Biochemist: The target is the heterocyst frequency control protein PatD from Leptolyngbyaceae: MENAQANQPLTPELIRHLLANAAHFTAFEAEPTPLMSTYRRLMEIYCVIKAGGIEAQREVAHRLEATERAALLAEIQTLAAQPSMESRVRALQQEIWELEQSVASRLNYLDTIDVQEAAIVQRCLPEIDAYFKALGPAR

The starting nanobody, numbered sequentially along its chain, is: EVQLQASGGGLVQAGGSLRLSCAASRSILLFYTMGWYRQAPGKQRELVASIFFGGFTFYPDSVKGRFAISRDNAENTVYLQMNSLKPEDTAVYYCNTETFDGKDFWGQGTQVTVSS

Backbone model:
């Protein structure tokens, strides 16, 4: 199998190869090899699928943002009439902005997932699940 | 700004157990990974456990079977259960999280000392 290229598309054969070499990808690397980067992409897609899929994860992100924003806005409303609380209100407004940036980053990550690759990973789930089951309960 | 609050370290006899906690100031569902690292004096910092946002976990061989990472999404907290502790597990333990856009956040270290 040719393993040398960054952005090599995931195929069932490549997935099997990556799983066979998975023990080599658990160490921290400041400069990952192309194969390590491909393994990480496989694991990212696998995690999204195990968490319910791309669209379910978009819904989770939107729901989390709406819930957290509403709580922060409610706190701002209780404090807004108190001039002594101006610094706290500004901190809460900053928290809303940070929440929105975090949600945007998660949604952008989900937008980068190649749906054809996700479909391939979905079809390979029995093999991937079986591989990790065979590693044992201590993982 | 994400704040991570690590706790649970201490002194324990070999063969004993400890549970470390890492509470985040924001929903942990927003993070790509959370993990535990350790650093002993004179050694490089090393990963000891990680958990991905989908629940998938990884461990190096040195702790596999003895350490377990878990999370409580409602409490925004990640745990490291350390069993069958050995003197070589003595280190400062740090929790870490990585966002989906690649930013790292680190907690303060908590000392774990395992006596023989």
């Amino acid at each position: 199998m040719e393993n040398a290229q960054a952005n090599q598309p995931l195929t069932p054969e490549l997935i099997r190869h990556l799983l066979a070499n998975a023990a080599h990808f658990t160490a921290f690397e400041a400069e990952p090899t192309p194969l390590m980067s491909t393994y990480r992409r496989l694991m990212e897609i696998y995690c999204v699928i195990k968490a319910g899929g791309i669209e379910a994860q978009r819904e989770v992100a939107h729901r989390l943002e709406a819930t957290e924003r509403a709580a922060l806005l409610a706190e701002i409303q209780t404090l807004a009439a108190q001039p002594s609380m101006e610094s706290r209100v500004r901190a809460l407004q900053q928290e809303i902005w940070e929440l929105e940036q975090s949600v945007a980053s998660r949604l952008n990550y989900l937008d980068t997932i190649d749906v054809q690759e996700a479909a391939i990973v979905q079809r390979c789930l029995p093999e991937i699940d079986a591989y990790f089951k065979a590693l044992g309960p201590a993982r | 700004e994400v704040q991570l609050q690590a706790s649970g370290g201490g002194l324990v006899q070999a063969g004993g157990s400890l549970r470390l906690s890492c509470a985040a100031s924001r929903s942990i569902l927003l993070f790509y990974t959370m993990g535990w690292y350790r650093q002993a004096p004179g050694k490089q910092r090393e990963l000891v456990a990680s958990i991905f946002f989908g629940g998938f976990t990884f461990y190096p061989d040195s702790v596999k079977g003895r350490f377990a990472i878990s999370r409580d999404n409602a409490e925004n907290t990640v745990y490291l259960q350390m069993n069958s502790l050995k003197p070589e597990d003595t280190a400062v333990y740090y929790c870490n999280t990585e966002t989906f856009d690649g930013k790292d956040f680190w907690g303060q270290g908590t000392q774990v000392t395992v006596s023989s």

Every structure and effect discussed here rests on a model's predictions, not on measurement.

Might the F52T+F53H variant be expected to bind the target more poorly?

Structural biologist: Yes, far poorer binding is expected. Both CDR2 phenylalanines lie against target C47, and F53 also meets target V48. Smaller, more polar replacements probably suit that nonpolar patch badly, though the variant can't be reliably placed.

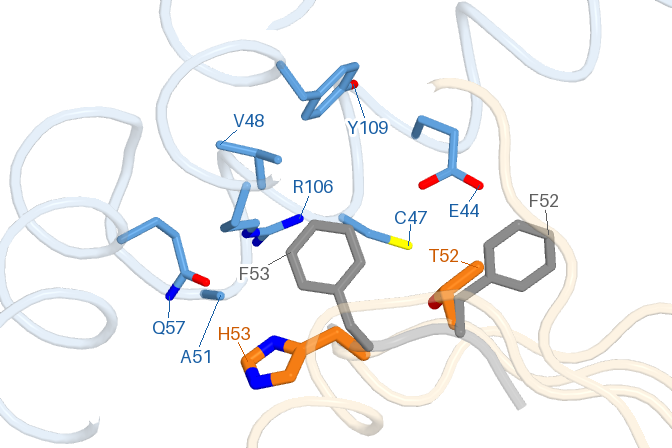
F52T+F53H near target C47 and V48, with old side chains gray, new ones orange and target residues blue. The close-ups each come from a single predicted structure, whose polar contacts are dashed; the description keeps to bonds found in a majority of the models.

Biochemist: Say whether F56V+F100E raises binding.

Structural biologist: It doesn't; it lowers predicted binding. Binder F56 covers target M43, Y46, C47 and F132, while F100 in CDR3 rests on target R106 and Y109. The new arrangement is uncertain, but losing two rings plausibly costs more than a glutamate near arginine could repay.

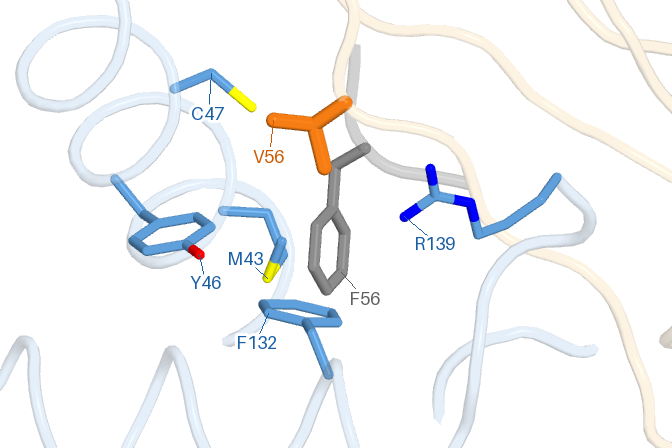
F56V beside target M43, Y46, C47 and F132.

Biochemist: How would binding shift if the binder took on L29I+F53D?

Structural biologist: It would likely weaken sharply. L29 in CDR1 touches target L64, and its backbone hydrogen-bonds to target R106. No dependable structure emerges, but a charged aspartate against target C47 and V48 is a likely liability.

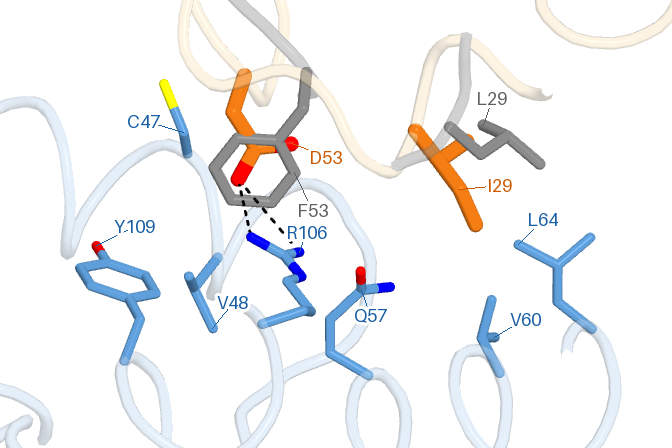
L29I+F53D with target C47, V48, L64 and R106.

Biochemist: Is Y32P+D101Y going to bind worse?

Structural biologist: Yes, much worse, by prediction. Binder Y32 hydrogen-bonds to target E44, while D101 only grazes target S105. Proline can't make that bond and may distort CDR1, although the variant's placement is unresolved.

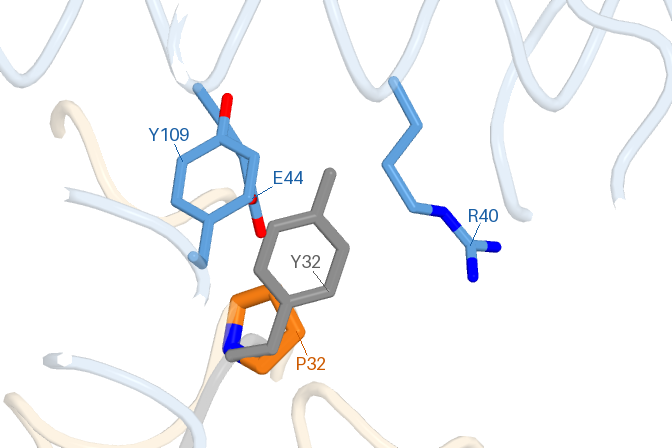
Y32P near target R40, E44 and Y109.

Biochemist: Might F52W+F100W be expected to bind more poorly?

Structural biologist: No; it should bind better, and it becomes the working design. Binder position 52 extends its reach from target C47 to R40, M43 and E44 as well. Position 100 adds target S105 to R106 and Y109. The larger rings seem to cover these helices more fully, though this step can't divide the credit.

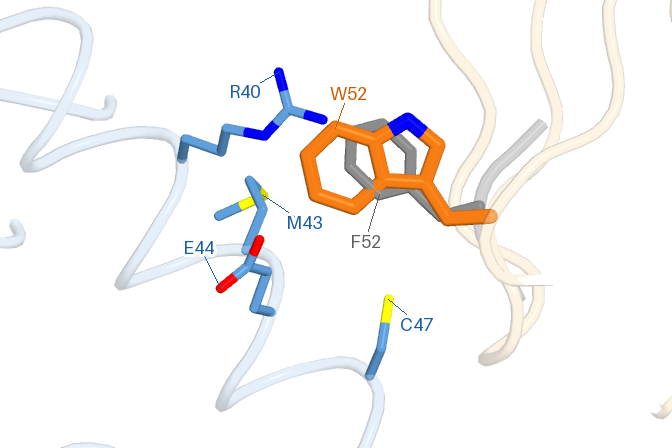
F52W against target R40, M43, E44 and C47.

Biochemist: Say whether W100F+D101G raises binding.

Structural biologist: It doesn't; modelled binding falls steeply. The smaller ring gives up target S105, and glycine loses the aspartate's contact with target S102. The binder shifts, and its R26 and K103 lose salt bridges to target E95 and E98, respectively.

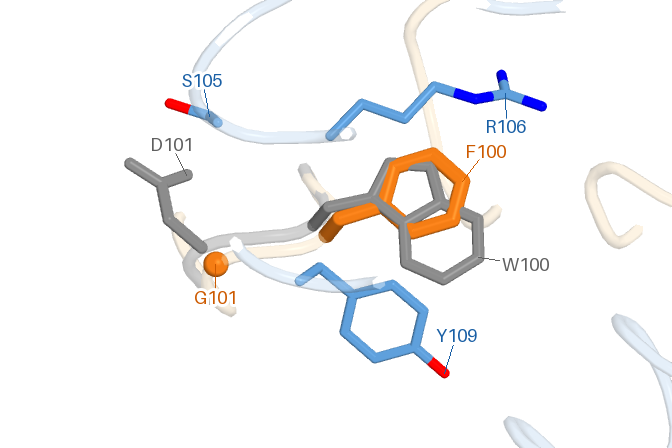
W100F+D101G near target S105, R106 and Y109, with the old binder laid onto the new pose.

Biochemist: How would binding shift with S27P+W100F?

Structural biologist: It would likely weaken. Proline in CDR1 sits closer against target E68 than serine does, and F100 keeps all three of tryptophan's partners. However, the binder moves, parting its L30 from target E68 and its D101 from target S102. Two declines sharing W100F suggest that tryptophan matters.

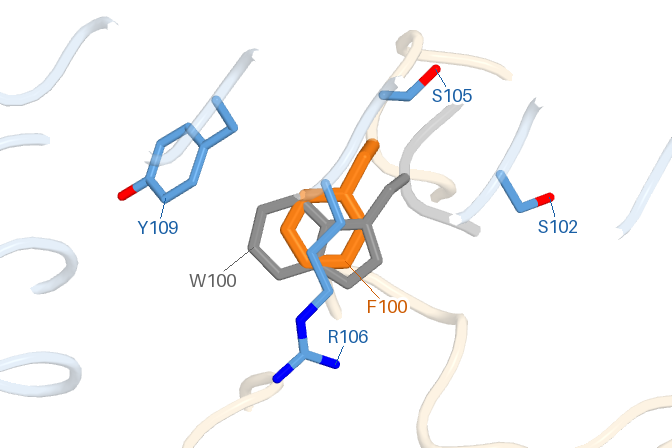
W100F beside target S105, R106 and Y109.

Biochemist: Is F58S+W100N going to bind worse?

Structural biologist: Yes, the prediction is far worse. F58 in CDR2 leans on target T26, and binder W100 spans target S105, R106 and Y109. Small polar side chains presumably can't replace those surfaces, but there is no trustworthy pose to inspect.

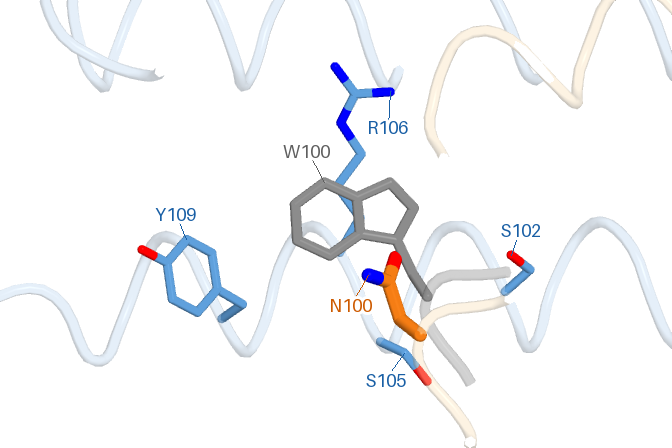
W100N near target S105, R106 and Y109, with the variant laid onto the earlier design's pose.

Biochemist: Might L30F+G54S bind more poorly?

Structural biologist: Yes, much poorer binding is expected. L30 in CDR1 nestles among target L64, E68 and L99; phenylalanine keeps only L99 and adds S102. Serine in CDR2 merely brushes target C47 and A51. The rigid ring may force the accompanying shift, in which binder L29 loses its backbone bond to target R106.

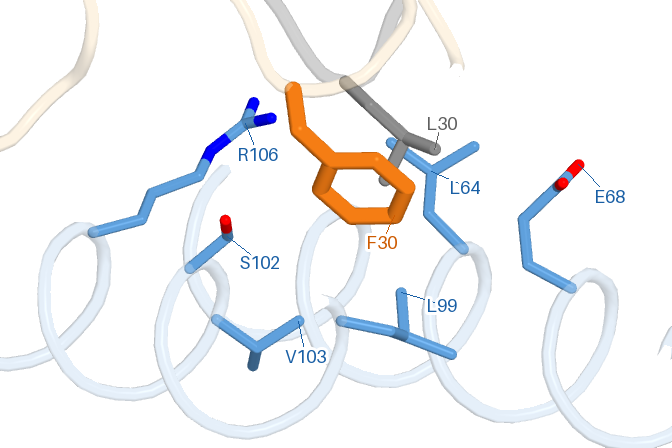
L30F among target L64, E68, L99 and S102.

Biochemist: How would binding shift with L30R+Y32R?

Structural biologist: It would probably strengthen, and both substitutions join the working design. Binder R30 keeps target L99 and turns simple contact with E68 into a salt bridge. Binder R32 trades hydrogen bonds to target R40 and E44 for a salt bridge with E44. Matching these acids plausibly helps. The binder also resettles, gaining hydrogen bonds from its S27 to target E68, and from framework Q44 and R45 to target E29 and F28.

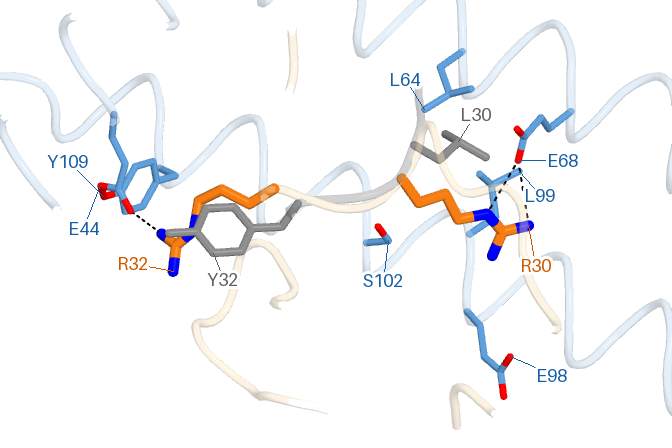
L30R+Y32R with target E44, E68 and L99.

Biochemist: Is R32V+G54E going to bind worse?

Structural biologist: No, about equally in the model, so neither substitution is kept. Valine forfeits the salt bridge to target E44, while glutamate settles against target A51. Either the bridge is dispensable or the new contacts offset its loss.

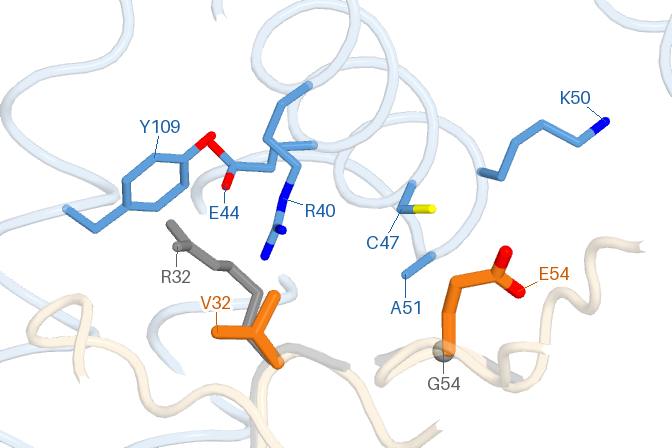
R32V+G54E near target R40, E44 and A51.

Biochemist: Might R32F+W52F be expected to bind more poorly?

Structural biologist: Yes, it should bind far more poorly. Binder F32 touches target E44 without pairing charges, and F52 keeps target C47 but loses M43 and E44. Since the previous step tolerates losing the bridge, suspicion falls on the smaller ring at 52, though F32 could also fit badly.

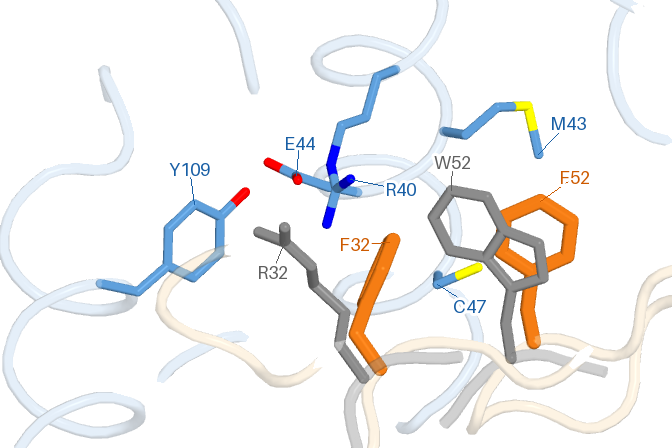
R32F+W52F beside target M43, E44 and C47.

Biochemist: Say whether G54K+F58W raises binding.

Structural biologist: It doesn't; predicted binding drops greatly. In the working design, F58 now sits among target M43, C47 and F132. Tryptophan leaves that patch for target T26, perhaps because it is too bulky. Lysine contacts target A51, where nearby target K50 might repel it.

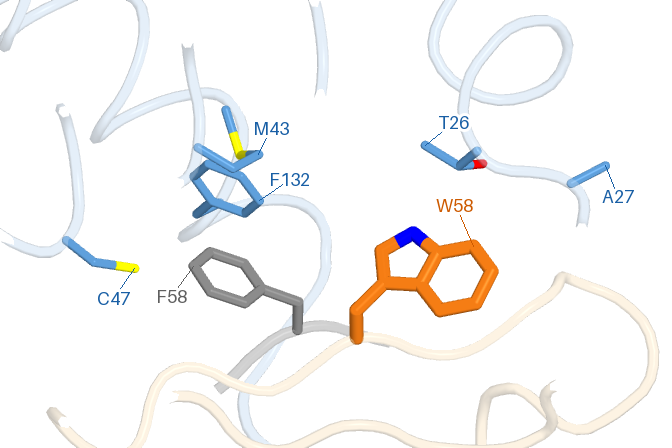
F58W with target T26, M43, C47 and F132.

Biochemist: How would binding shift with F58K+D101R?

Structural biologist: It would likely weaken. Lysine also abandons the nonpolar patch for target T26. Arginine reaches much more than aspartate does, touching target W97, Q101 and S102 and pairing with target E98. But the binder shifts and its R26 loses its own bridge to that glutamate, so the gain may be only an exchange.

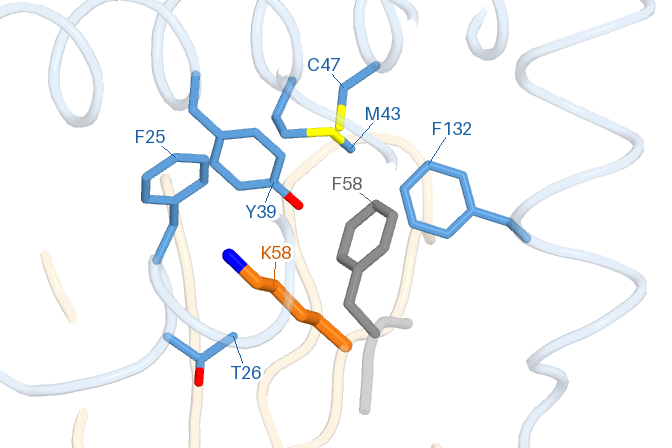
F58K near target T26, M43, C47 and F132.

Biochemist: Is S27Y+W52T going to bind worse?

Structural biologist: Yes, far worse, as modelled. Tyrosine retains the hydrogen bond to target E68 and adds contacts with target E95, E98, L99 and S102. Threonine, however, holds only target C47, and the framework's bonds to target F28 and E29 vanish as the binder moves. Extra CDR1 contact apparently can't compensate.

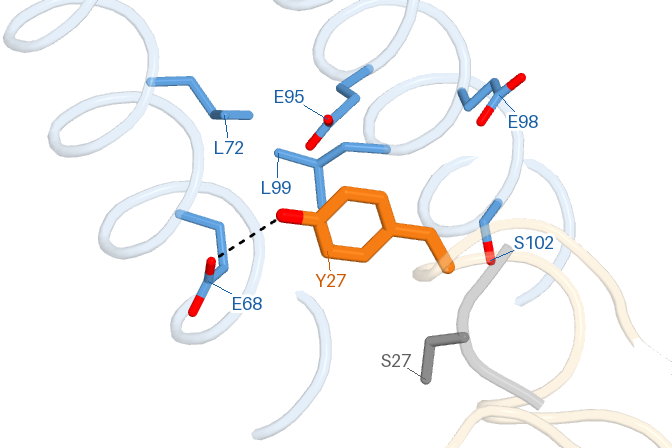
S27Y near target E68, E95, E98 and L99, with the old binder laid onto the new pose.

Biochemist: Might R30Q+R32K bind more poorly?

Structural biologist: No; it should bind better, and it becomes the working design. Glutamine swaps the salt bridge to target E68 for a hydrogen bond, keeps target L99 and adds a backbone hydrogen bond with target S102. Lysine preserves the bridge to target E44, though the binder's own E98 now lies close to that acid. Polar fit may matter more than charge at position 30, but either substitution could supply the gain.

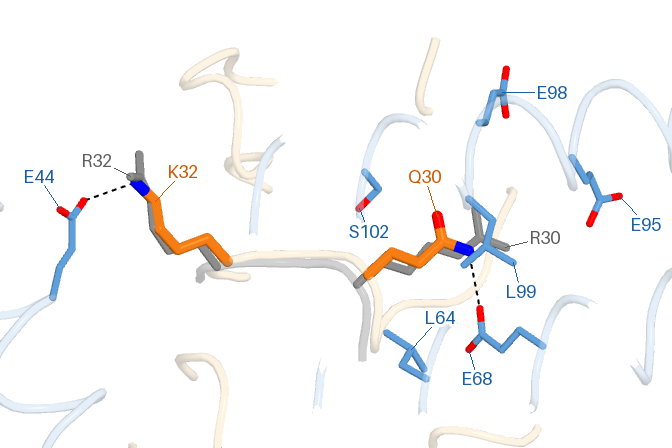
R30Q+R32K with target E44, E68, L99 and S102.

Biochemist: Say whether Q30K+W100Y raises binding.

Structural biologist: It doesn't; computed binding is much lower. Lysine loses glutamine's hydrogen bonds and only skims target S102, while binder S27 lets go of target E68. Tyrosine meets target R106 and Y109 but misses S105. A positive charge at 30 evidently doesn't guarantee a salt bridge.

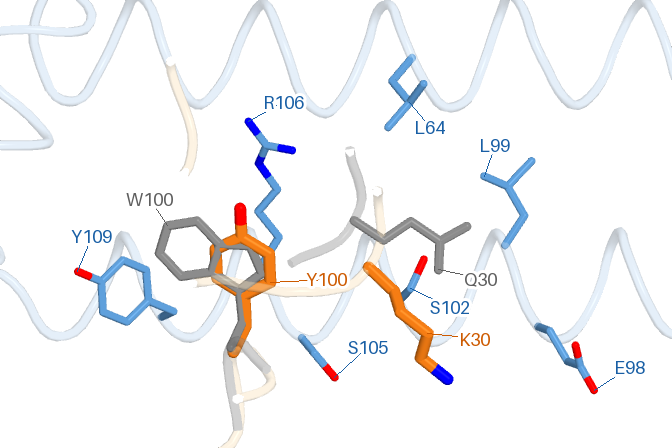
Q30K+W100Y near target S102, S105, R106 and Y109.

Biochemist: How would binding shift with Q30Y+W52V?

Structural biologist: It would likely weaken a great deal. Tyrosine rests on target S102 without glutamine's hydrogen bonds, and valine reaches target C47 but not M43 or E44. The binder shifts, plausibly because both loops lose their grip.

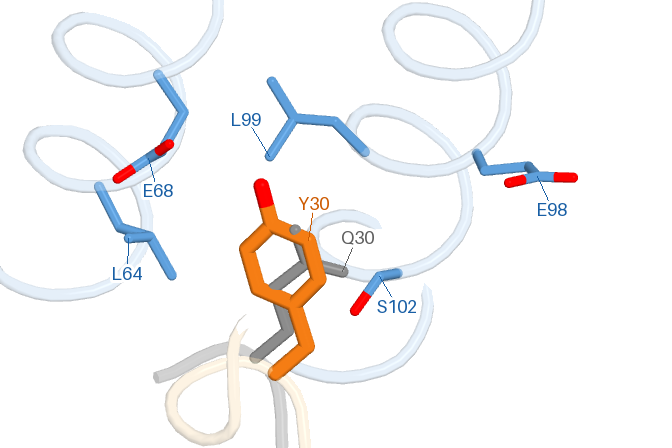
Q30Y beside target E68, L99 and S102.

Biochemist: Which design comes out best overall?

Structural biologist: The one carrying L30Q+Y32K+F52W+F100W, predicted to bind far better than the start, with a confidently modelled interface: EVQLQASGGGLVQAGGSLRLSCAASRSILQFKTMGWYRQAPGKQRELVASIWFGGFTFYPDSVKGRFAISRDNAENTVYLQMNSLKPEDTAVYYCNTETWDGKDFWGQGTQVTVSS

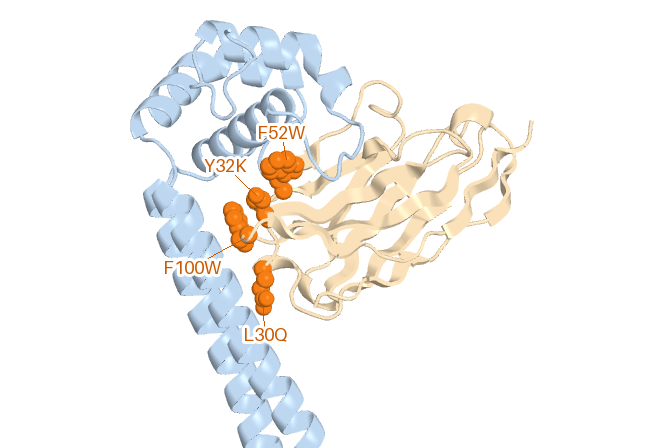
The final complex, with the target pale blue, the binder pale orange and the side chains of L30Q+Y32K+F52W+F100W as orange spheres.

Biochemist: So what does this target want from a binder?

Structural biologist: The substitutions come in pairs, so individual preferences are inferred. The predictions favor tryptophan at binder position 52, over target M43, E44 and C47, and at 100, over target S105, R106 and Y109. They favor keeping binder F53, F56 and F58 on the largely nonpolar surface around target C47 and F132.

In CDR1, they favor glutamine at 30 to hydrogen-bond with target E68, and lysine at 32 opposite target E44, although that charge may be optional. Binder R26, S27 and L29 add support, as does the framework along the target loop from T26 to E29.

They disfavor shrinking either tryptophan, putting small or polar side chains in place of the CDR2 rings, enlarging position 58, and placing an aromatic ring or lysine at 30.